Mutating an antibody Fv against a Bacteroidota DNA repair protein

The target was a DNA repair protein from Bacteroidota, possibly a single domain of it: MDIVWAHFDTSEIDYRESFYALYLNQANKVLGIKKISKCGITSTLVDVRIILQAALLCNATGFIVSHNHPSENLRPSPEDFKMTKKIKDASDLLSIRLLDHLILTSTEHLSFADEGYL

The starting Fv, numbered sequentially along each chain, was: VH: EVQLVQSGAEVKKPGSSVKVSCKASGGIFSEAVISWVRQAPGQGLEWMGAIVVEFGVTNYAQKFQGRVTITADESTSTAYMELSSLRSEDTAVYYCARSTLLNPTLFYWGQGTLVTVSS VL: NFMLTQPHSVSESPGKTVTISCTRSSGNIAYFDVQWYQQRPGSAPTTVIYEDSKRFSGVPDRFSGSIDSSSNSASLTISGLKTEDEADYYCQSEDLSSPEKIFGGGTKLTVL

Predicted structure:
């Protein structure tokens, strides 16, 4: 959790909605981070393919996705759940584990895994 | 347009197995997710499981885990569902249905295959 | 897992409007796509509505789908009822942690 937070661009966290993927090896060492979107996205965006293509290219065994809520509201939206479902289904196909989905504000976060949603 | 054509009706004895085929035409079979859904007489729809054709990954409903095996043959564009240890309550119409990984809606359905399990 | 509860039957006259409800027992119905399937007697199901409110190809615009978060329910609304609309209707949804597709118990629509 703390390692994941440290790799996100906190200078933009309060100003606009951005979506990130953080790639890990089986020892939980960070392989890289990729910004997927600068603004909120619909579930029809092709970012699932970009997310998993990057995972394959860096030989990740797991990854964490996150996005920020400039509103400071930690509650996941219906779109957040629908997007998480699509990402998880595709990642299970490739045997690359979706470890968590984090919603970030300037000072706090919500973890889908900690809430039992994953 | 995608079409799914299933094998014909079967009559089986308790304790035996049945294997139903679902031949697809139209679309790209390797992109398909083929689900199997059954409907007992006078009853509703019940999802049994699915196969992601490209990777051969299967998912089964917990109720059928251990009794159902779903396979696909890309060379013939055909999916199969095998249900073992048949009981009378397995009497149903068995449907195959197609979706894709990006949209899991069951857009296309086969005509159904009646499987009757009787002594 | 969760259950989707539908009324067992509904009926209405030709030309009128009917609404079929689909209530989710746990979890928020708005978090996952809801599909609606039509099954005429002796026929395979066909897709009517997907992704809560999108009509499948060839489905008349008198069919519509909606979500009501306050009652944790989805609805299929059929306006301008025709006798050919007489069928069984099933809602379907999913959960995040399971690949299972969960169907409602089905609603028999009678057009009187």

Every structure and binding outcome here came from prediction, and nothing was measured.

The first variant carried VL A30F in CDR-L1, where the alanine rested against the target's Pro78. It was expected to be a far weaker binder than the starting design, which remained the incumbent. No reliable pose emerged, so it is only an inference that a bulky, rigid ring did not fit beside the proline.

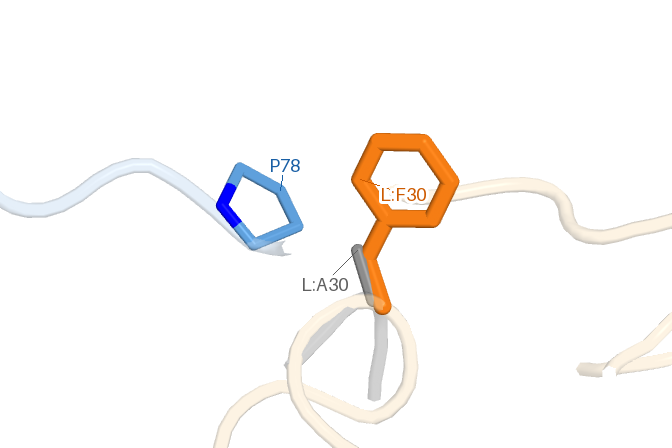
VL A30F beside target Pro78, with the old side chain in gray, the new one in orange and target residues in blue. Throughout, dashed lines are the polar contacts of just the one model drawn; the text goes by what most predictions agree on, which may be fewer bonds.

VL D33E lengthened a CDR-L1 aspartate that lay against target Lys82 and formed a salt bridge with it. Predicted binding stayed about level, and the mutation was dropped. The glutamate still touched Lys82 but paired with target Lys86, apparently trading one salt bridge for another of similar worth.

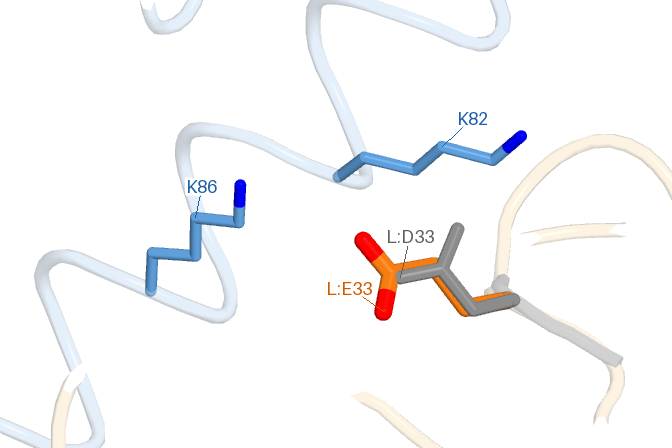
VL D33E with target Lys82 and Lys86.

In CDR-L3, VL P99Q replaced a proline that only grazed target Lys85. This variant was expected to bind far more weakly and was discarded. It could not be placed confidently on the target. So slight a contact hardly explained the loss, but the proline's restricted backbone may have held the loop in shape.

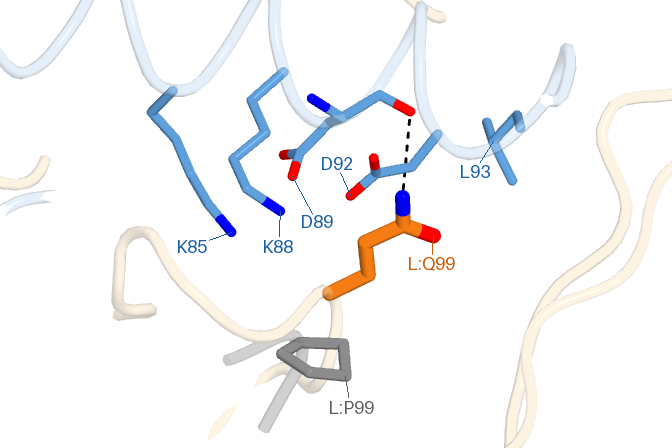
VL P99Q with target Lys85, Lys88, Asp89, Asp92 and Leu93.

Next came VL Y31R, at a CDR-L1 tyrosine that leaned on target Pro78 and Phe81. The prediction was a much weaker binder, so the tyrosine stayed. There was no trustworthy pose to inspect, though a positive charge may have been unwelcome so near target Lys82.

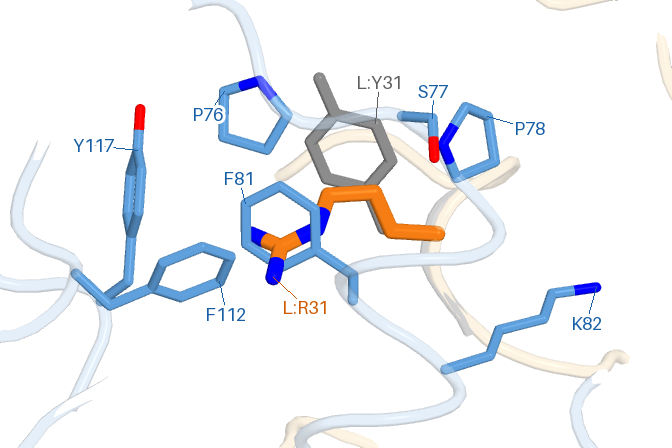
VL Y31R laid onto the earlier pose, with target residues including Pro78, Phe81 and Lys82.

VL F32D changed the neighboring phenylalanine, which brushed target Phe81, Lys82 and Lys85. It too was expected to be a far weaker binder than the incumbent and was set aside. Its pose was uncertain. An acid might seem suited to the nearby lysines, but the ring perhaps supported CDR-L1 in a way aspartate could not.

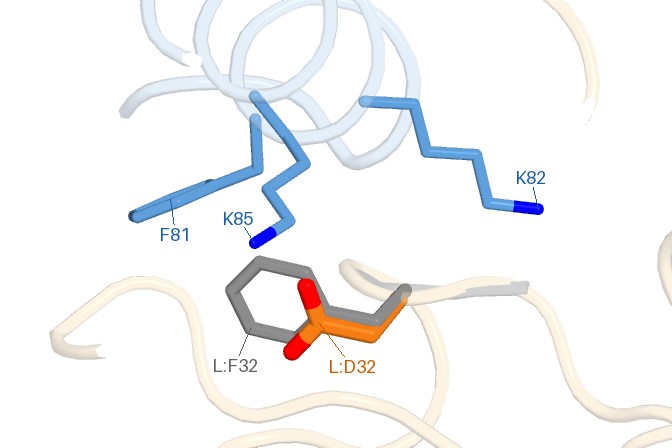
VL F32D laid onto the earlier pose, with target Phe81, Lys82 and Lys85.

VL D95Y altered a CDR-L3 aspartate whose backbone hydrogen-bonded to target Lys85. Expected binding was essentially unchanged, and the incumbent stood. Tyrosine kept the same bond, which suggested that the main chain mattered more here than the side chain.

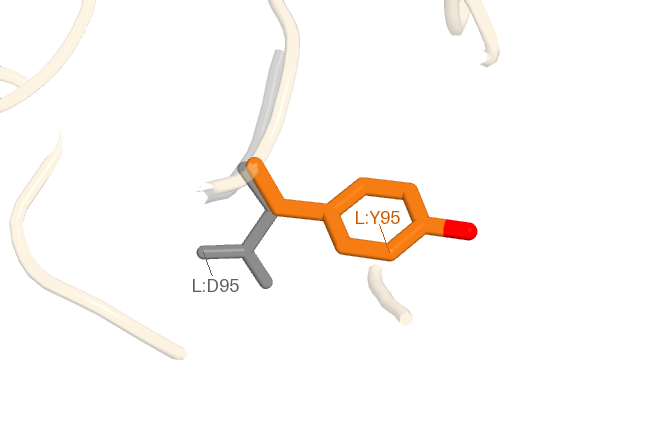
VL D95Y, with no target residue close enough to be drawn.

Further along CDR-L3, VL S97K replaced a serine that had no consistent contact with the target. The variant was expected to be a stronger binder and became the incumbent. The lysine hydrogen-bonded to the backbone of target Gly116 and lay against Tyr117 and Leu118, while VH Phe55 lost its contact with target Leu93. Length probably helped: lysine could reach the target's C-terminal tail, offering a hydrocarbon stem for packing and an amine for bonding.

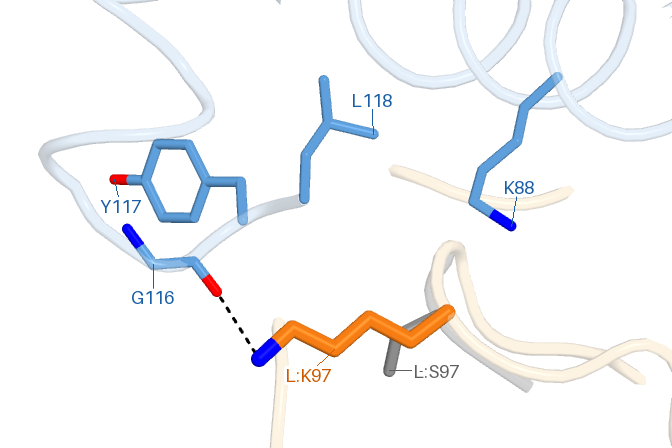
VL S97K with target Lys88, Gly116, Tyr117 and Leu118.

On that background, VL L96S shrank a CDR-L3 leucine nestled among target Thr84, Lys85, Lys88, Tyr117 and Leu118. A far weaker binder was predicted, and the leucine was retained. The variant had no dependable pose. A small polar serine presumably could not fill the greasy space between the target's helix and tail.

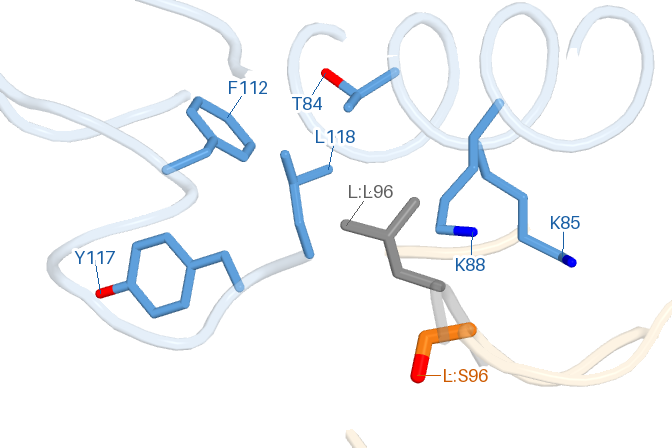
VL L96S with target Thr84, Lys85, Lys88, Phe112, Tyr117 and Leu118.

VH P104L changed a CDR-H3 proline that made no lasting contact with the target. The variant was expected to bind about as well as the incumbent and was not kept. The leucine touched target Asp89, VL Glu51 gained a salt bridge to target Lys86, and VL Leu96 reached target Phe112. Why these additions brought no benefit was unclear.

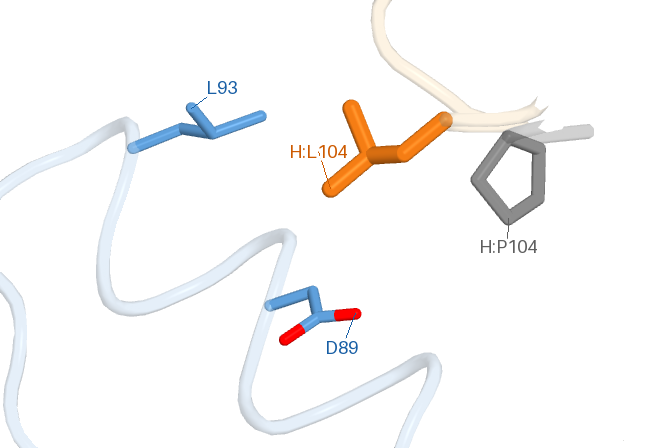
VH P104L with target Asp89 and Leu93.

VL K97V removed the CDR-L3 lysine that bonded to the target's Gly116 backbone and lay along Tyr117 and Leu118. The result was expected to be a weaker binder, so lysine stayed. Valine held on to Leu118 alone. Like the original serine, it was probably too short to engage the tail fully, and its side chain could not donate a hydrogen bond.

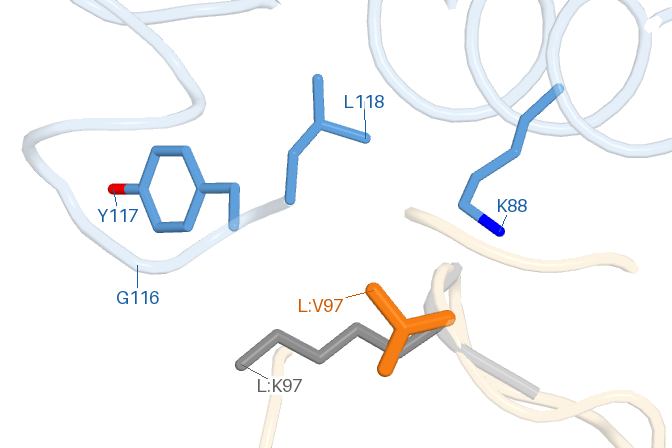
VL K97V with target Lys88, Gly116, Tyr117 and Leu118.

In CDR-H2, VH V52S replaced a valine that sat against target Leu93. This variant was expected to be a far stronger binder and took over as the incumbent, with VL S97K still in place. Serine kept the contact and added a hydrogen bond to the Leu93 backbone. VH Val33, Val57 and Leu101 gained packing against target Leu93, Leu94 and Ala90, respectively, while VL Ala30 eased off target Pro78. The smaller side chain likely let the surrounding hydrophobic residues settle onto the helix.

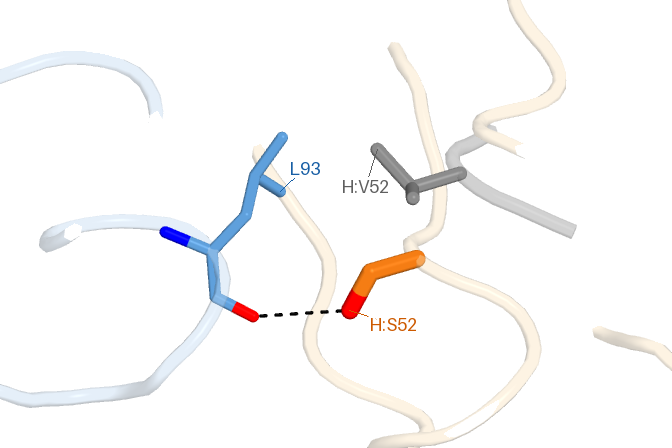
VH V52S with target Leu93.

VL Y31N returned to the CDR-L1 tyrosine, which now touched target Pro78 and Phe81 and shared a backbone-to-backbone hydrogen bond with Lys82. Predicted binding barely moved, and the incumbent stayed. Asparagine kept Phe81 and the bond but gave up Pro78, which VL Ala30 picked up. An aromatic ring therefore seemed dispensable, at least on this background.

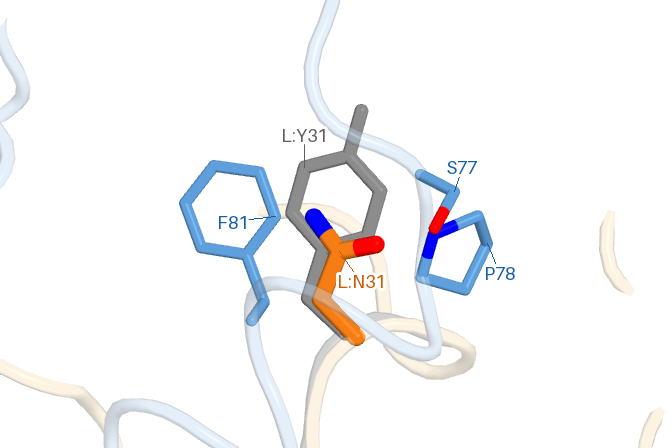
VL Y31N with target Ser77, Pro78 and Phe81.

VL Y31W put a larger ring in place of the same tyrosine, beside target Pro78 and Phe81. It was expected to be neither a stronger nor a weaker binder and was not adopted. Tryptophan preserved the tyrosine's contacts, and VL Phe32 gained packing against target Phe81. Tolerance of such different neutral residues pointed to charge as arginine's problem, although arginine was tried on an earlier design.

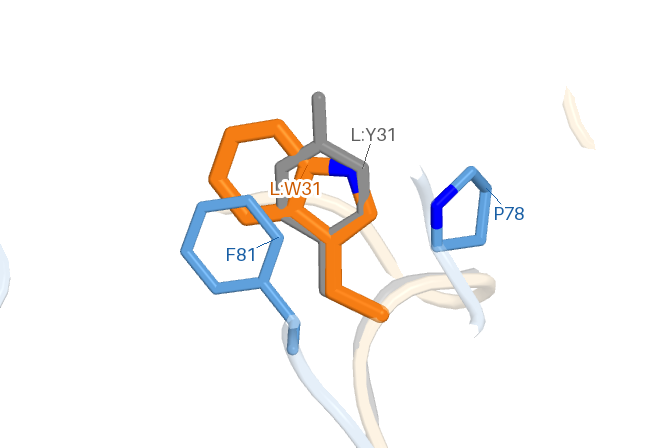
VL Y31W with target Pro78 and Phe81.

VL A30E changed the CDR-L1 alanine, which by then only skimmed target Pro78 and Lys82. A comparable binder was predicted, leaving the incumbent in place. Glutamate rested on Pro78 without forming a salt bridge. Its flexible chain may have fitted where phenylalanine's ring had not, though the backgrounds again differed.

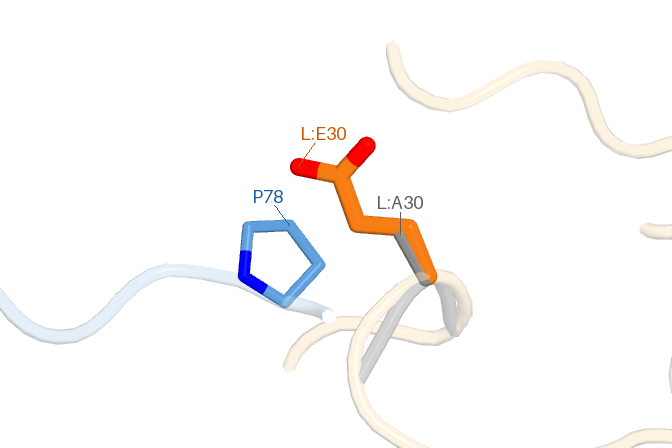
VL A30E with target Pro78.

VH S52I replaced the CDR-H2 serine that touched target Leu93 and bonded to its backbone. The variant was expected to be a much weaker binder and was rejected. Isoleucine lost the bond and scarcely met Leu93. VH Val33 came off target Leu93, and VH Phe55 and Val57 came off target Leu94, although VH Phe55 regained Leu93 and VL Ala30 regained target Pro78. As with valine, a branched nonpolar side chain probably kept VH from seating closely.

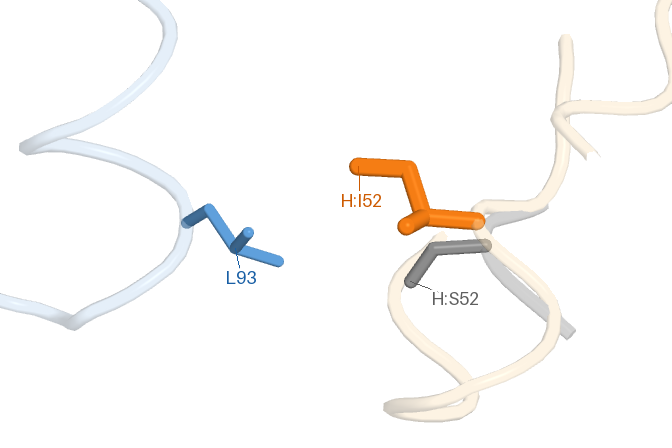
VH S52I with target Leu93, the old binder laid onto the new pose.

The best design combined VL S97K with VH V52S and was expected to be a far stronger binder than the start, with a confidently predicted interface. Its sequence was: VH: EVQLVQSGAEVKKPGSSVKVSCKASGGIFSEAVISWVRQAPGQGLEWMGAISVEFGVTNYAQKFQGRVTITADESTSTAYMELSSLRSEDTAVYYCARSTLLNPTLFYWGQGTLVTVSS VL: NFMLTQPHSVSESPGKTVTISCTRSSGNIAYFDVQWYQQRPGSAPTTVIYEDSKRFSGVPDRFSGSIDSSSNSASLTISGLKTEDEADYYCQSEDLKSPEKIFGGGTKLTVL

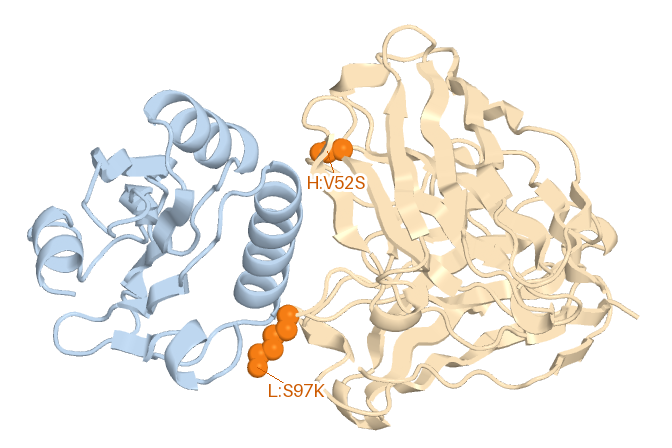
The whole final complex, with the target in pale blue, the binder in pale orange and the side chains that differ from the start as orange spheres.

Overall, the predictions favored a small hydrogen-bonding residue at VH 52, with hydrophobic VH Val33, Phe55, Val57 and Leu101 covering the target's Ala90, Leu93 and Leu94 patch. In CDR-L3 they favored leucine at VL 96, between the target's helix and tail, a long hydrogen-bond donor such as lysine at VL 97, and proline at VL 99. Acidic VL Asp33, Glu51 and Asp52 paired with target Lys82 and Lys86, while the CDR-L3 backbone held target Lys85.

The predictions disfavored branched nonpolar residues at VH 52, short ones at VL 97, serine at VL 96 and glutamine at VL 99. In CDR-L1 they disfavored phenylalanine at VL 30, arginine at VL 31 and aspartate at VL 32. The other mutations tried at VL 30, 31, 33 and 95 and at VH 104 were tolerated without a predicted gain, even when they added contacts.